# Fitting a nanobody to a DUF2835 protein

How does a binder cover an oily surface when charged and polar groups lie right beside it? Burying hydrocarbon is favorable, but a buried charge needs a partner. That is the problem posed by this site on a DUF2835 domain-containing protein from a Gammaproteobacteria bacterium.

Target sequence: MTRIRFSLSLPAETYRRYYQGQVNMVQVKSLDGQRLRFPASILRPYLSHTGVSGLFELEFDENQRFVSLKRLASA

Starting nanobody: QVQLQESGGGLVQPGGSLRLSCAASGFTLRLIDMRWYRQAPGEEREFVAFISWDGGSTNYADSVKGRFTISRDNGKNTLYLQMNSLKPEDTAVYFCVAERMIGGPSWGQGTQVTVSS

Predicted structure:
Amino acid sequence: MTRIRFSLSLPAETYRRYYQGQVNMVQVKSLDGQRLRFPASILRPYLSHTGVSGLFELEFDENQRFVSLKRLASA
Amino acid sequence: QVQLQESGGGLVQPGGSLRLSCAASGFTLRLIDMRWYRQAPGEEREFVAFISWDGGSTNYADSVKGRFTISRDNGKNTLYLQMNSLKPEDTAVYFCVAERMIGGPSWGQGTQVTVSS
Repeated sequence: MTRIRFSLSLPAETYRRYYQGQVNMVQVKSLDGQRLRFPASILRPYLSHTGVSGLFELEFDENQRFVSLKRLASA
Repeated sequence: QVQLQESGGGLVQPGGSLRLSCAASGFTLRLIDMRWYRQAPGEEREFVAFISWDGGSTNYADSVKGRFTISRDNGKNTLYLQMNSLKPEDTAVYFCVAERMIGGPSWGQGTQVTVSS
């Protein structure tokens, strides 16, 4: 199991304008400096009227399969 | 171990067709954008085709548009390139590229395509 943390703050207008189609990728740098690239759609459970924000954790199994995205803390 | 393995290359006459495959192991293609690149002798690698993680968006270099078709089968963890109406200028080593979720792109070893009379 690999767990990687990143912070994100996407205002609702930014999400609606650029990621609402859900094909578009989010690219961020993890807290430990790794490039992360994933579909915006996996953030949808955390979308609110103010957008998507917080400290997040991606989890992968030993075959680098996506296991989960969890919000650890709100912004 | 993360690996991409291309296959399906070979010698073909002008106007012929080939279907390239790229099998991924050690990671899943689900949620990953994929590309094909090619490199002719003495040339730099050039973009050939793109397919989004869900298959809903594709893009092609102008030189291959209308002749090549990129596709994916996430259940088989495999990327494909159907190449029709092949021309001598399509002669190259073809590489698949995975935009992995962590770190950066991974490249395959390449498969040779030769279009000659």

Numbering runs sequentially along each chain, not by an antibody scheme. All structures and binding effects here come from computation, not experiment. Each trial mutates the binder and is compared with the baseline, the best design so far.

## Trial 1

Q: Can you tell how binding shifts, if at all, with I102G in CDR3?

A: Predicted binding shifts sharply downward. I102 rests against target strand residues I4 and F60, and with glycine no reliable complex emerges. Removing the side chain probably leaves that hydrophobic patch uncovered.

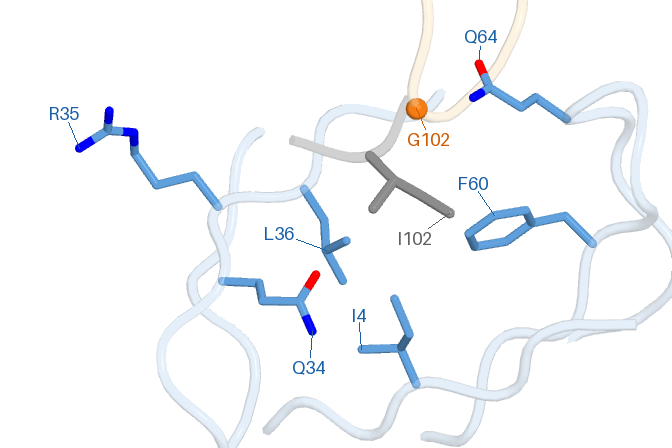
I102G near target I4 and F60, with the old side chain gray, the new one orange and target residues blue. In every panel, a dashed line is a polar contact in that particular model; the text counts only contacts that most of the models share.

## Trial 2

Q: With L31F and D33E in CDR1 and E99D in CDR3, does the nanobody fare better or worse than the baseline?

A: Far worse, by prediction. In the baseline, L31 meets target P39 and F66, D33 touches target M25 and pairs with R37, and E99 pairs with target R35. The variant has no dependable placement, and no single mutation can be blamed.

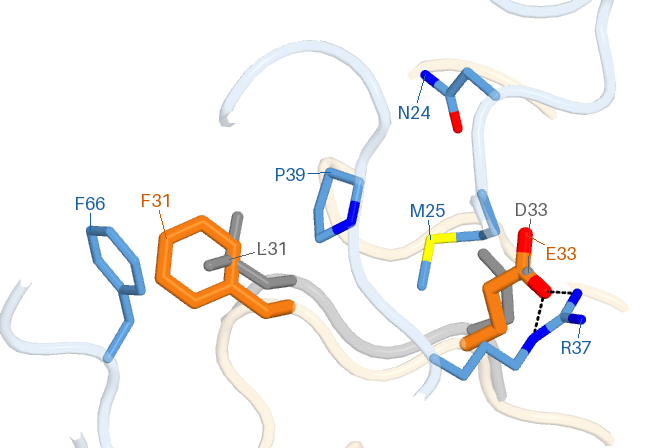
L31F and D33E near target M25, R37, P39 and F66.

## Trial 3

Q: How would I102M change the interaction?

A: It is predicted to weaken it greatly. Methionine is also hydrophobic, yet the model cannot settle on a complex. Target I4 and F60 may need isoleucine's compact, branched shape.

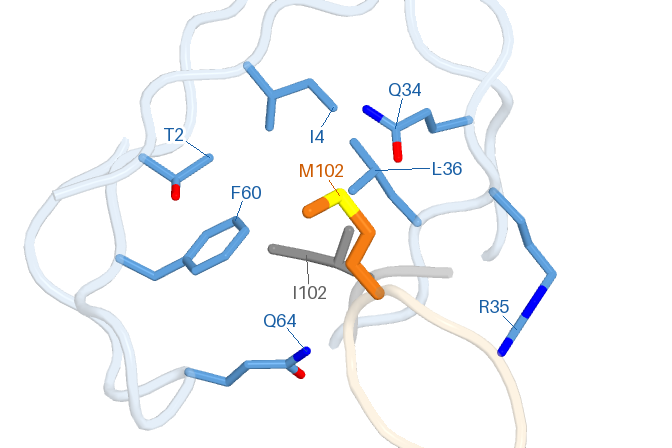
I102M near target I4, L36 and F60.

## Trial 4

Q: Which way does binding shift with R30S, L31F and E99D?

A: Upward, in the model, and this becomes the baseline. F31 keeps target P39 and F66 and also reaches helix residue I42. D99 forms salt bridges with target R37 as well as R35, while position 30 stays peripheral. Elsewhere, binder F27 gains contact with target Q64, and T28 and W53 hydrogen-bond to the backbones of target N63 and Q22, respectively. Fuller packing and charge pairing may both help, but this trial cannot separate them.

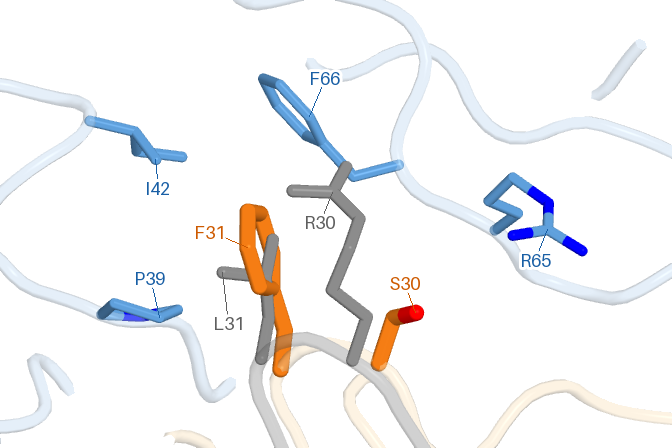
L31F and R30S near target P39, I42, R65 and F66.

## Trial 5

Q: Is binding better or worse with F31Q, M101F and I102T?

A: Much worse, as computed, with no credible complex. Baseline M101 makes a backbone hydrogen bond with target R37 and nestles against F38, F60 and F66. Enlarging it while making positions 31 and 102 polar plausibly spoils the hydrophobic fit.

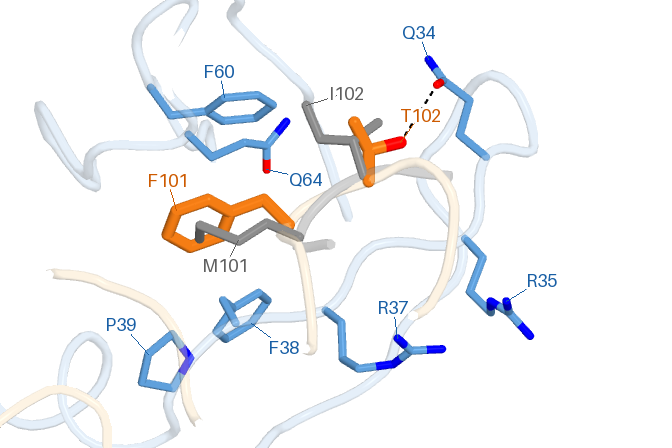
M101F and I102T near target R37, F38 and F60.

## Trial 6

Q: What would G26Y in CDR1 do to the interaction?

A: It is expected to weaken it. Tyrosine, like glycine, only grazes target E62 and N63, while hydrogen bonds from binder W53 to target Q22 and binder R100 to target Q64 disappear. The loop may need glycine's flexibility.

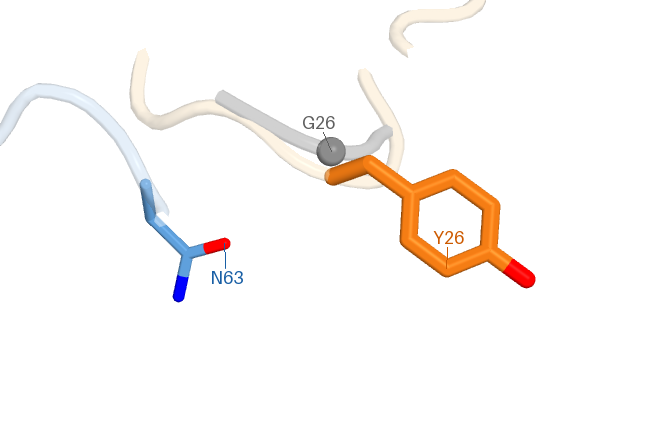
G26Y near target N63.

## Trial 7

Q: How does binding shift with S52D in CDR2?

A: Steeply downward, in the prediction, leaving no trustworthy pose. S52 lies against target V23, and a charge beside that nonpolar side chain is probably costly.

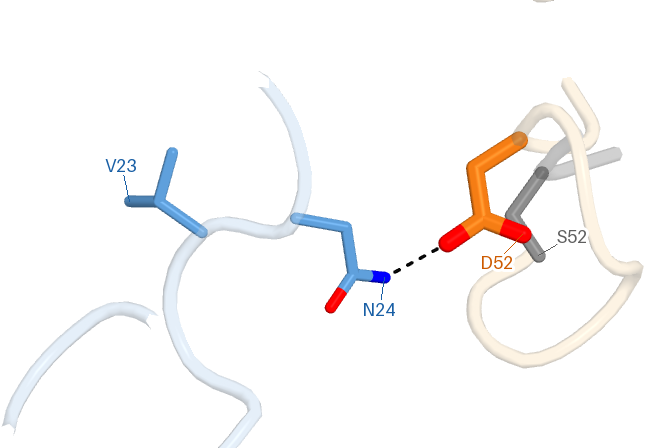
S52D near target V23 and N24.

## Trial 8

Q: With G56S in CDR2, does the nanobody hold the target better or worse?

A: Better, as modelled, so S56 joins the baseline. Both residues merely brush target V23, and binder M101 loses touch with target F38. The contacts do not explain the gain.

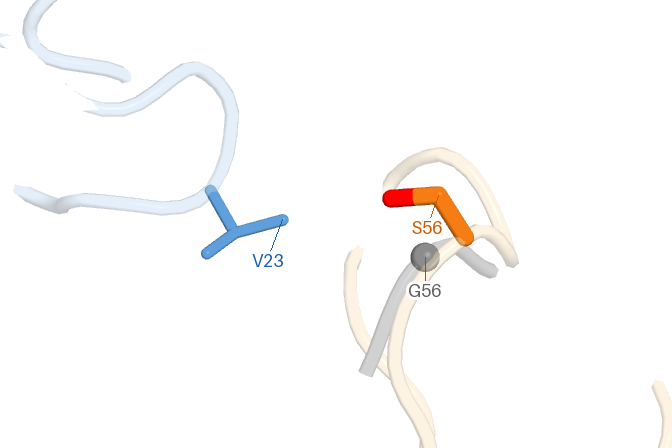
G56S near target V23.

## Trial 9

Q: How would W53A in CDR2 change the interaction?

A: It is predicted to weaken it severely, and the placement becomes uncertain. W53 lies against target Q22 and P39 and hydrogen-bonds to the Q22 backbone. Alanine offers neither the broad ring nor its NH donor.

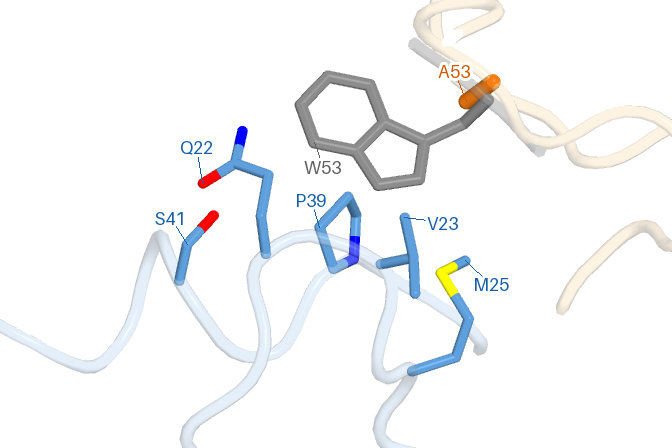
W53A, laid onto the earlier design's pose, near target Q22, V23 and P39.

## Trial 10

Q: Does binding shift with D54A in CDR2?

A: Computed binding shifts downward. D54 skims target Q22 and V23, but alanine skims only V23. Binder W53 trades its hydrogen bond to target Q22 for one to the V23 backbone, and gains packing with V23 and M25. Aspartate may help position the loop.

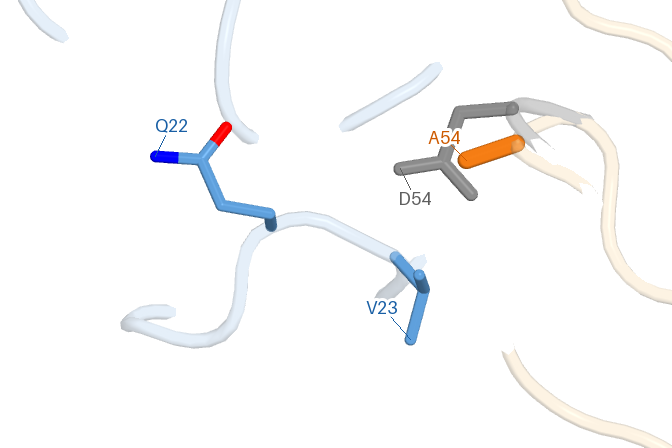
D54A near target Q22 and V23.

## Trial 11

Q: Is the reversion F31L better or worse for binding?

A: Far worse, by prediction. Leucine keeps target P39 and F66 but falls short of I42. Binder W53 also loses target Q22, although D33 gains M25. This isolates one mutation from trial 4 and suggests that the larger ring fills the patch better.

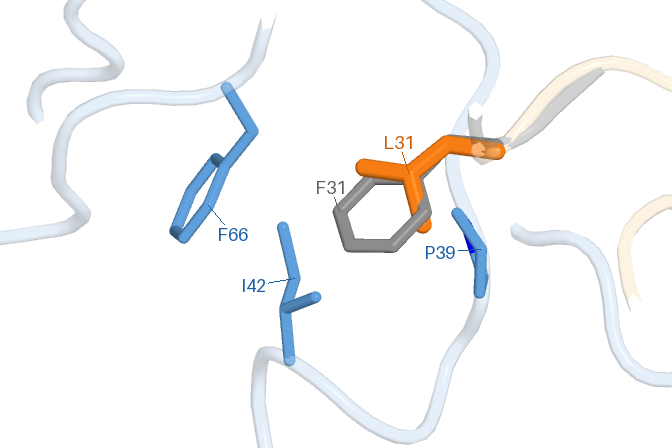
F31L near target P39, I42 and F66.

## Trial 12

Q: How would S56D affect the interaction?

A: It would weaken it, the model says. Serine's faint contact with target V23 gives way to no consistent contact, and binder W53 lets go of target Q22. A charge near binder D54 may unsettle CDR2.

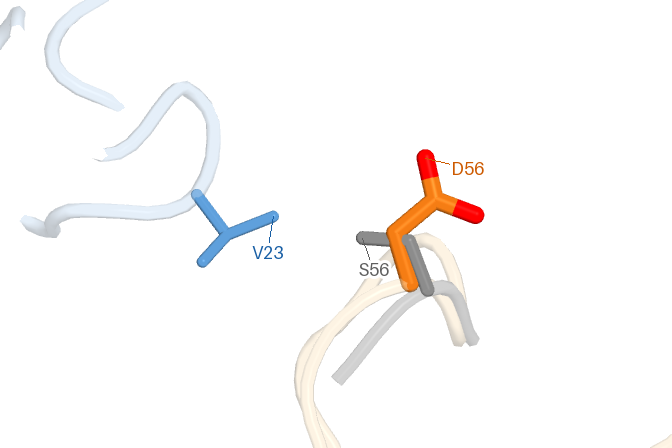
S56D near target V23.

## Trial 13

Q: Where does binding go with T28K in CDR1 plus G103L and G104K in CDR3?

A: Far downward, as predicted, with no convincing complex. Baseline T28 bonds to the target N63 backbone and leans on R65. G103 makes a backbone hydrogen bond with target R35, which G104 just brushes. Lysines near arginines could repel, and leucine could crowd the backbone pairing, but the effects are inseparable here.

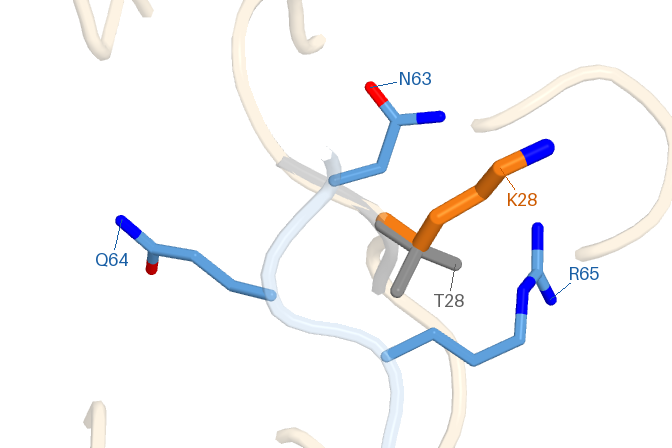
T28K, laid onto the earlier design's pose, near target N63, Q64 and R65.

## Trial 14

Q: How does the I102N variant compare with the baseline at holding the target?

A: It does much worse, in the model. Asparagine retains target I4 and F60, adds L36, and hydrogen-bonds to Q34 and, through backbone, Q64. However, binder W53 loses target Q22, and R100 loses its bond to target Q64. The new bonds apparently cannot repay putting an amide on a hydrophobic patch.

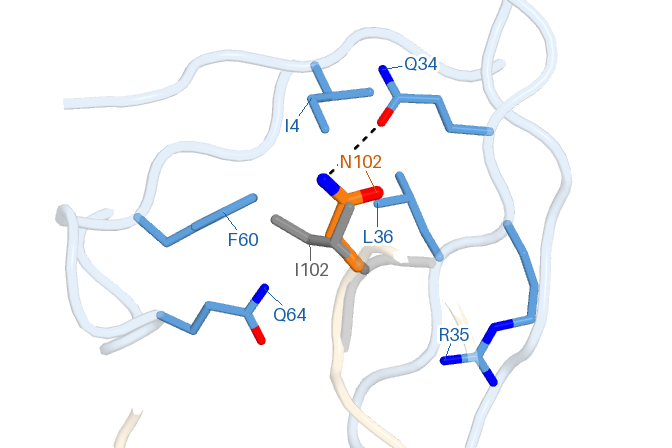
I102N near target I4, Q34, L36, F60 and Q64.

## Trial 15

Q: How would G26D change the interaction?

A: It is expected to weaken it greatly. Position 26 still only grazes target E62 and N63. Binder F27 and R100 lose their hold on target Q64, and W53 its bond to Q22, although I102 gains target L36. Repulsion from E62 may compound the loss of glycine.

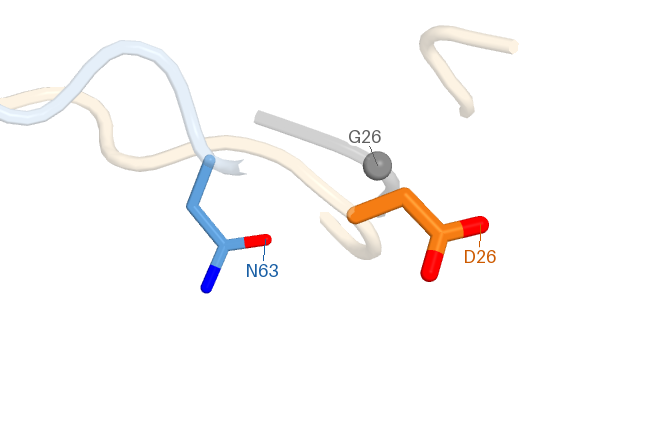
G26D near target N63.

## Trial 16

Q: How does binding shift with G26N?

A: Downward, as computed. Asparagine stays marginal to target E62 and N63. Binder M101 and I102 gain hydrophobic contacts, but F27 and R100 again lose their hold on target Q64. Every replacement here breaks that R100 bond, suggesting that glycine helps the loops sit against Q64.

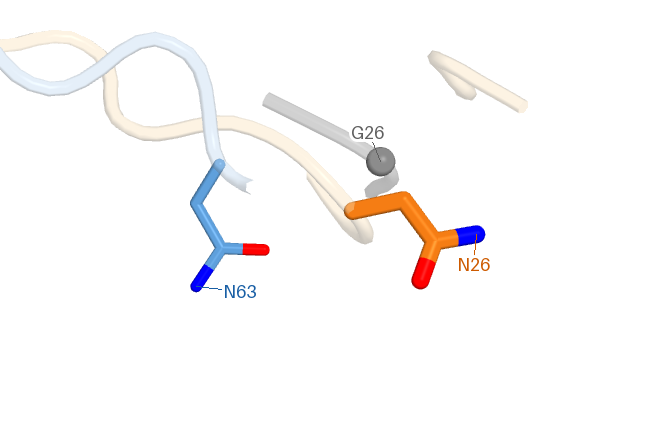
G26N near target N63.

## Trial 17

Q: Is binding better or worse with T28V, F31L and R100K?

A: Far worse, by prediction, with no secure placement. In the baseline, T28 meets target N63 and R65, and R100 hydrogen-bonds to target R35 and Q64. F31L is already costly alone, so the other mutations cannot be judged.

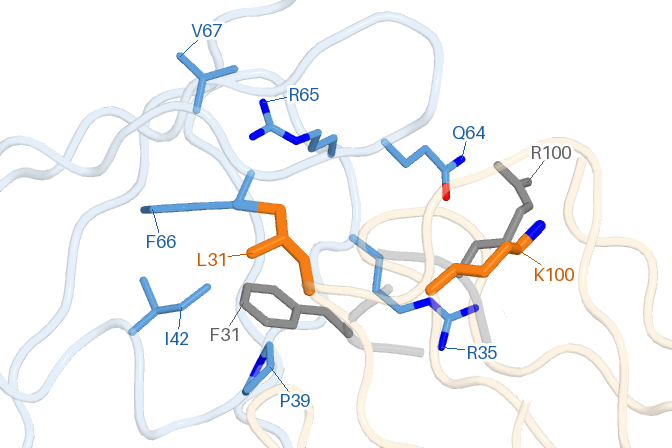
F31L and R100K near target R35, P39, I42, Q64 and F66.

## Trial 18

Q: What would D33E do to the interaction?

A: It is predicted to strengthen it, and E33 is kept. Glutamate preserves the salt bridge with target R37 and adds contact with M25, probably through its extra length. Binder W53 shifts its packing from target Q22 to V23 and M25, and M101 regains target F38. D33E also appears in trial 2, there without S30 and S56, so its effect seems to depend on context.

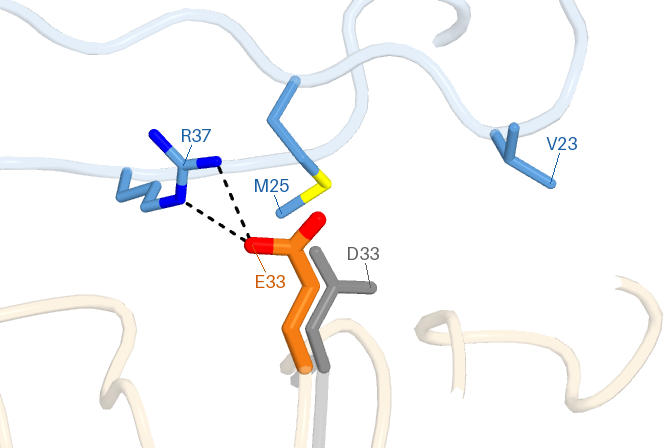
D33E near target V23, M25 and R37.

## What this target wants

The best design carries R30S, L31F, D33E, G56S and E99D. Its predicted binding is far better than the start's, and its interface is modelled with confidence.

Final sequence: QVQLQESGGGLVQPGGSLRLSCAASGFTLSFIEMRWYRQAPGEEREFVAFISWDGSSTNYADSVKGRFTISRDNGKNTLYLQMNSLKPEDTAVYFCVADRMIGGPSWGQGTQVTVSS

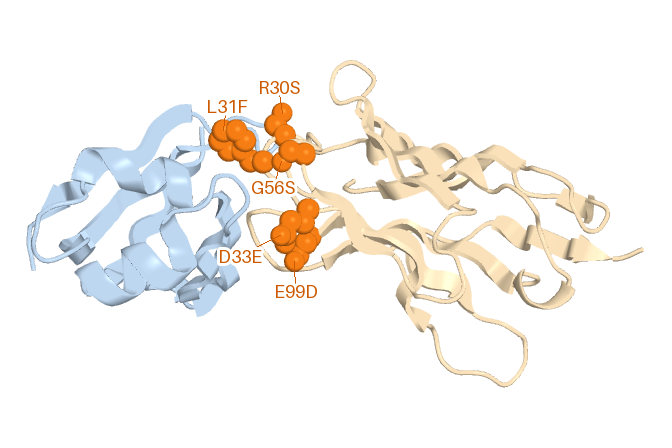
The final complex, with the target pale blue, the binder pale orange and side chains that differ from the start as orange spheres.

The predictions favor well-fitted hydrophobic side chains: binder F31 over target P39, I42 and F66, W53 over V23, M25 and P39, and branched I102 against I4 and F60. Binder M101, never mutated alone, covers target F38, F60 and F66.

Around these, the predictions favor acidic partners for the target's arginines, with binder E33 at R37 and D99 at R35 and R37. Binder T28, M101 and G103 make backbone hydrogen bonds with target N63, R37 and R35, respectively, while binder D54 bonds to target Q22 and R100 to Q64.

At the binder's edges, they favor glycine at 26 and serine at 52 and 56. They disfavor aspartate at any of those positions, smaller side chains at 31 or 53, alanine at 54, and every tested replacement for I102.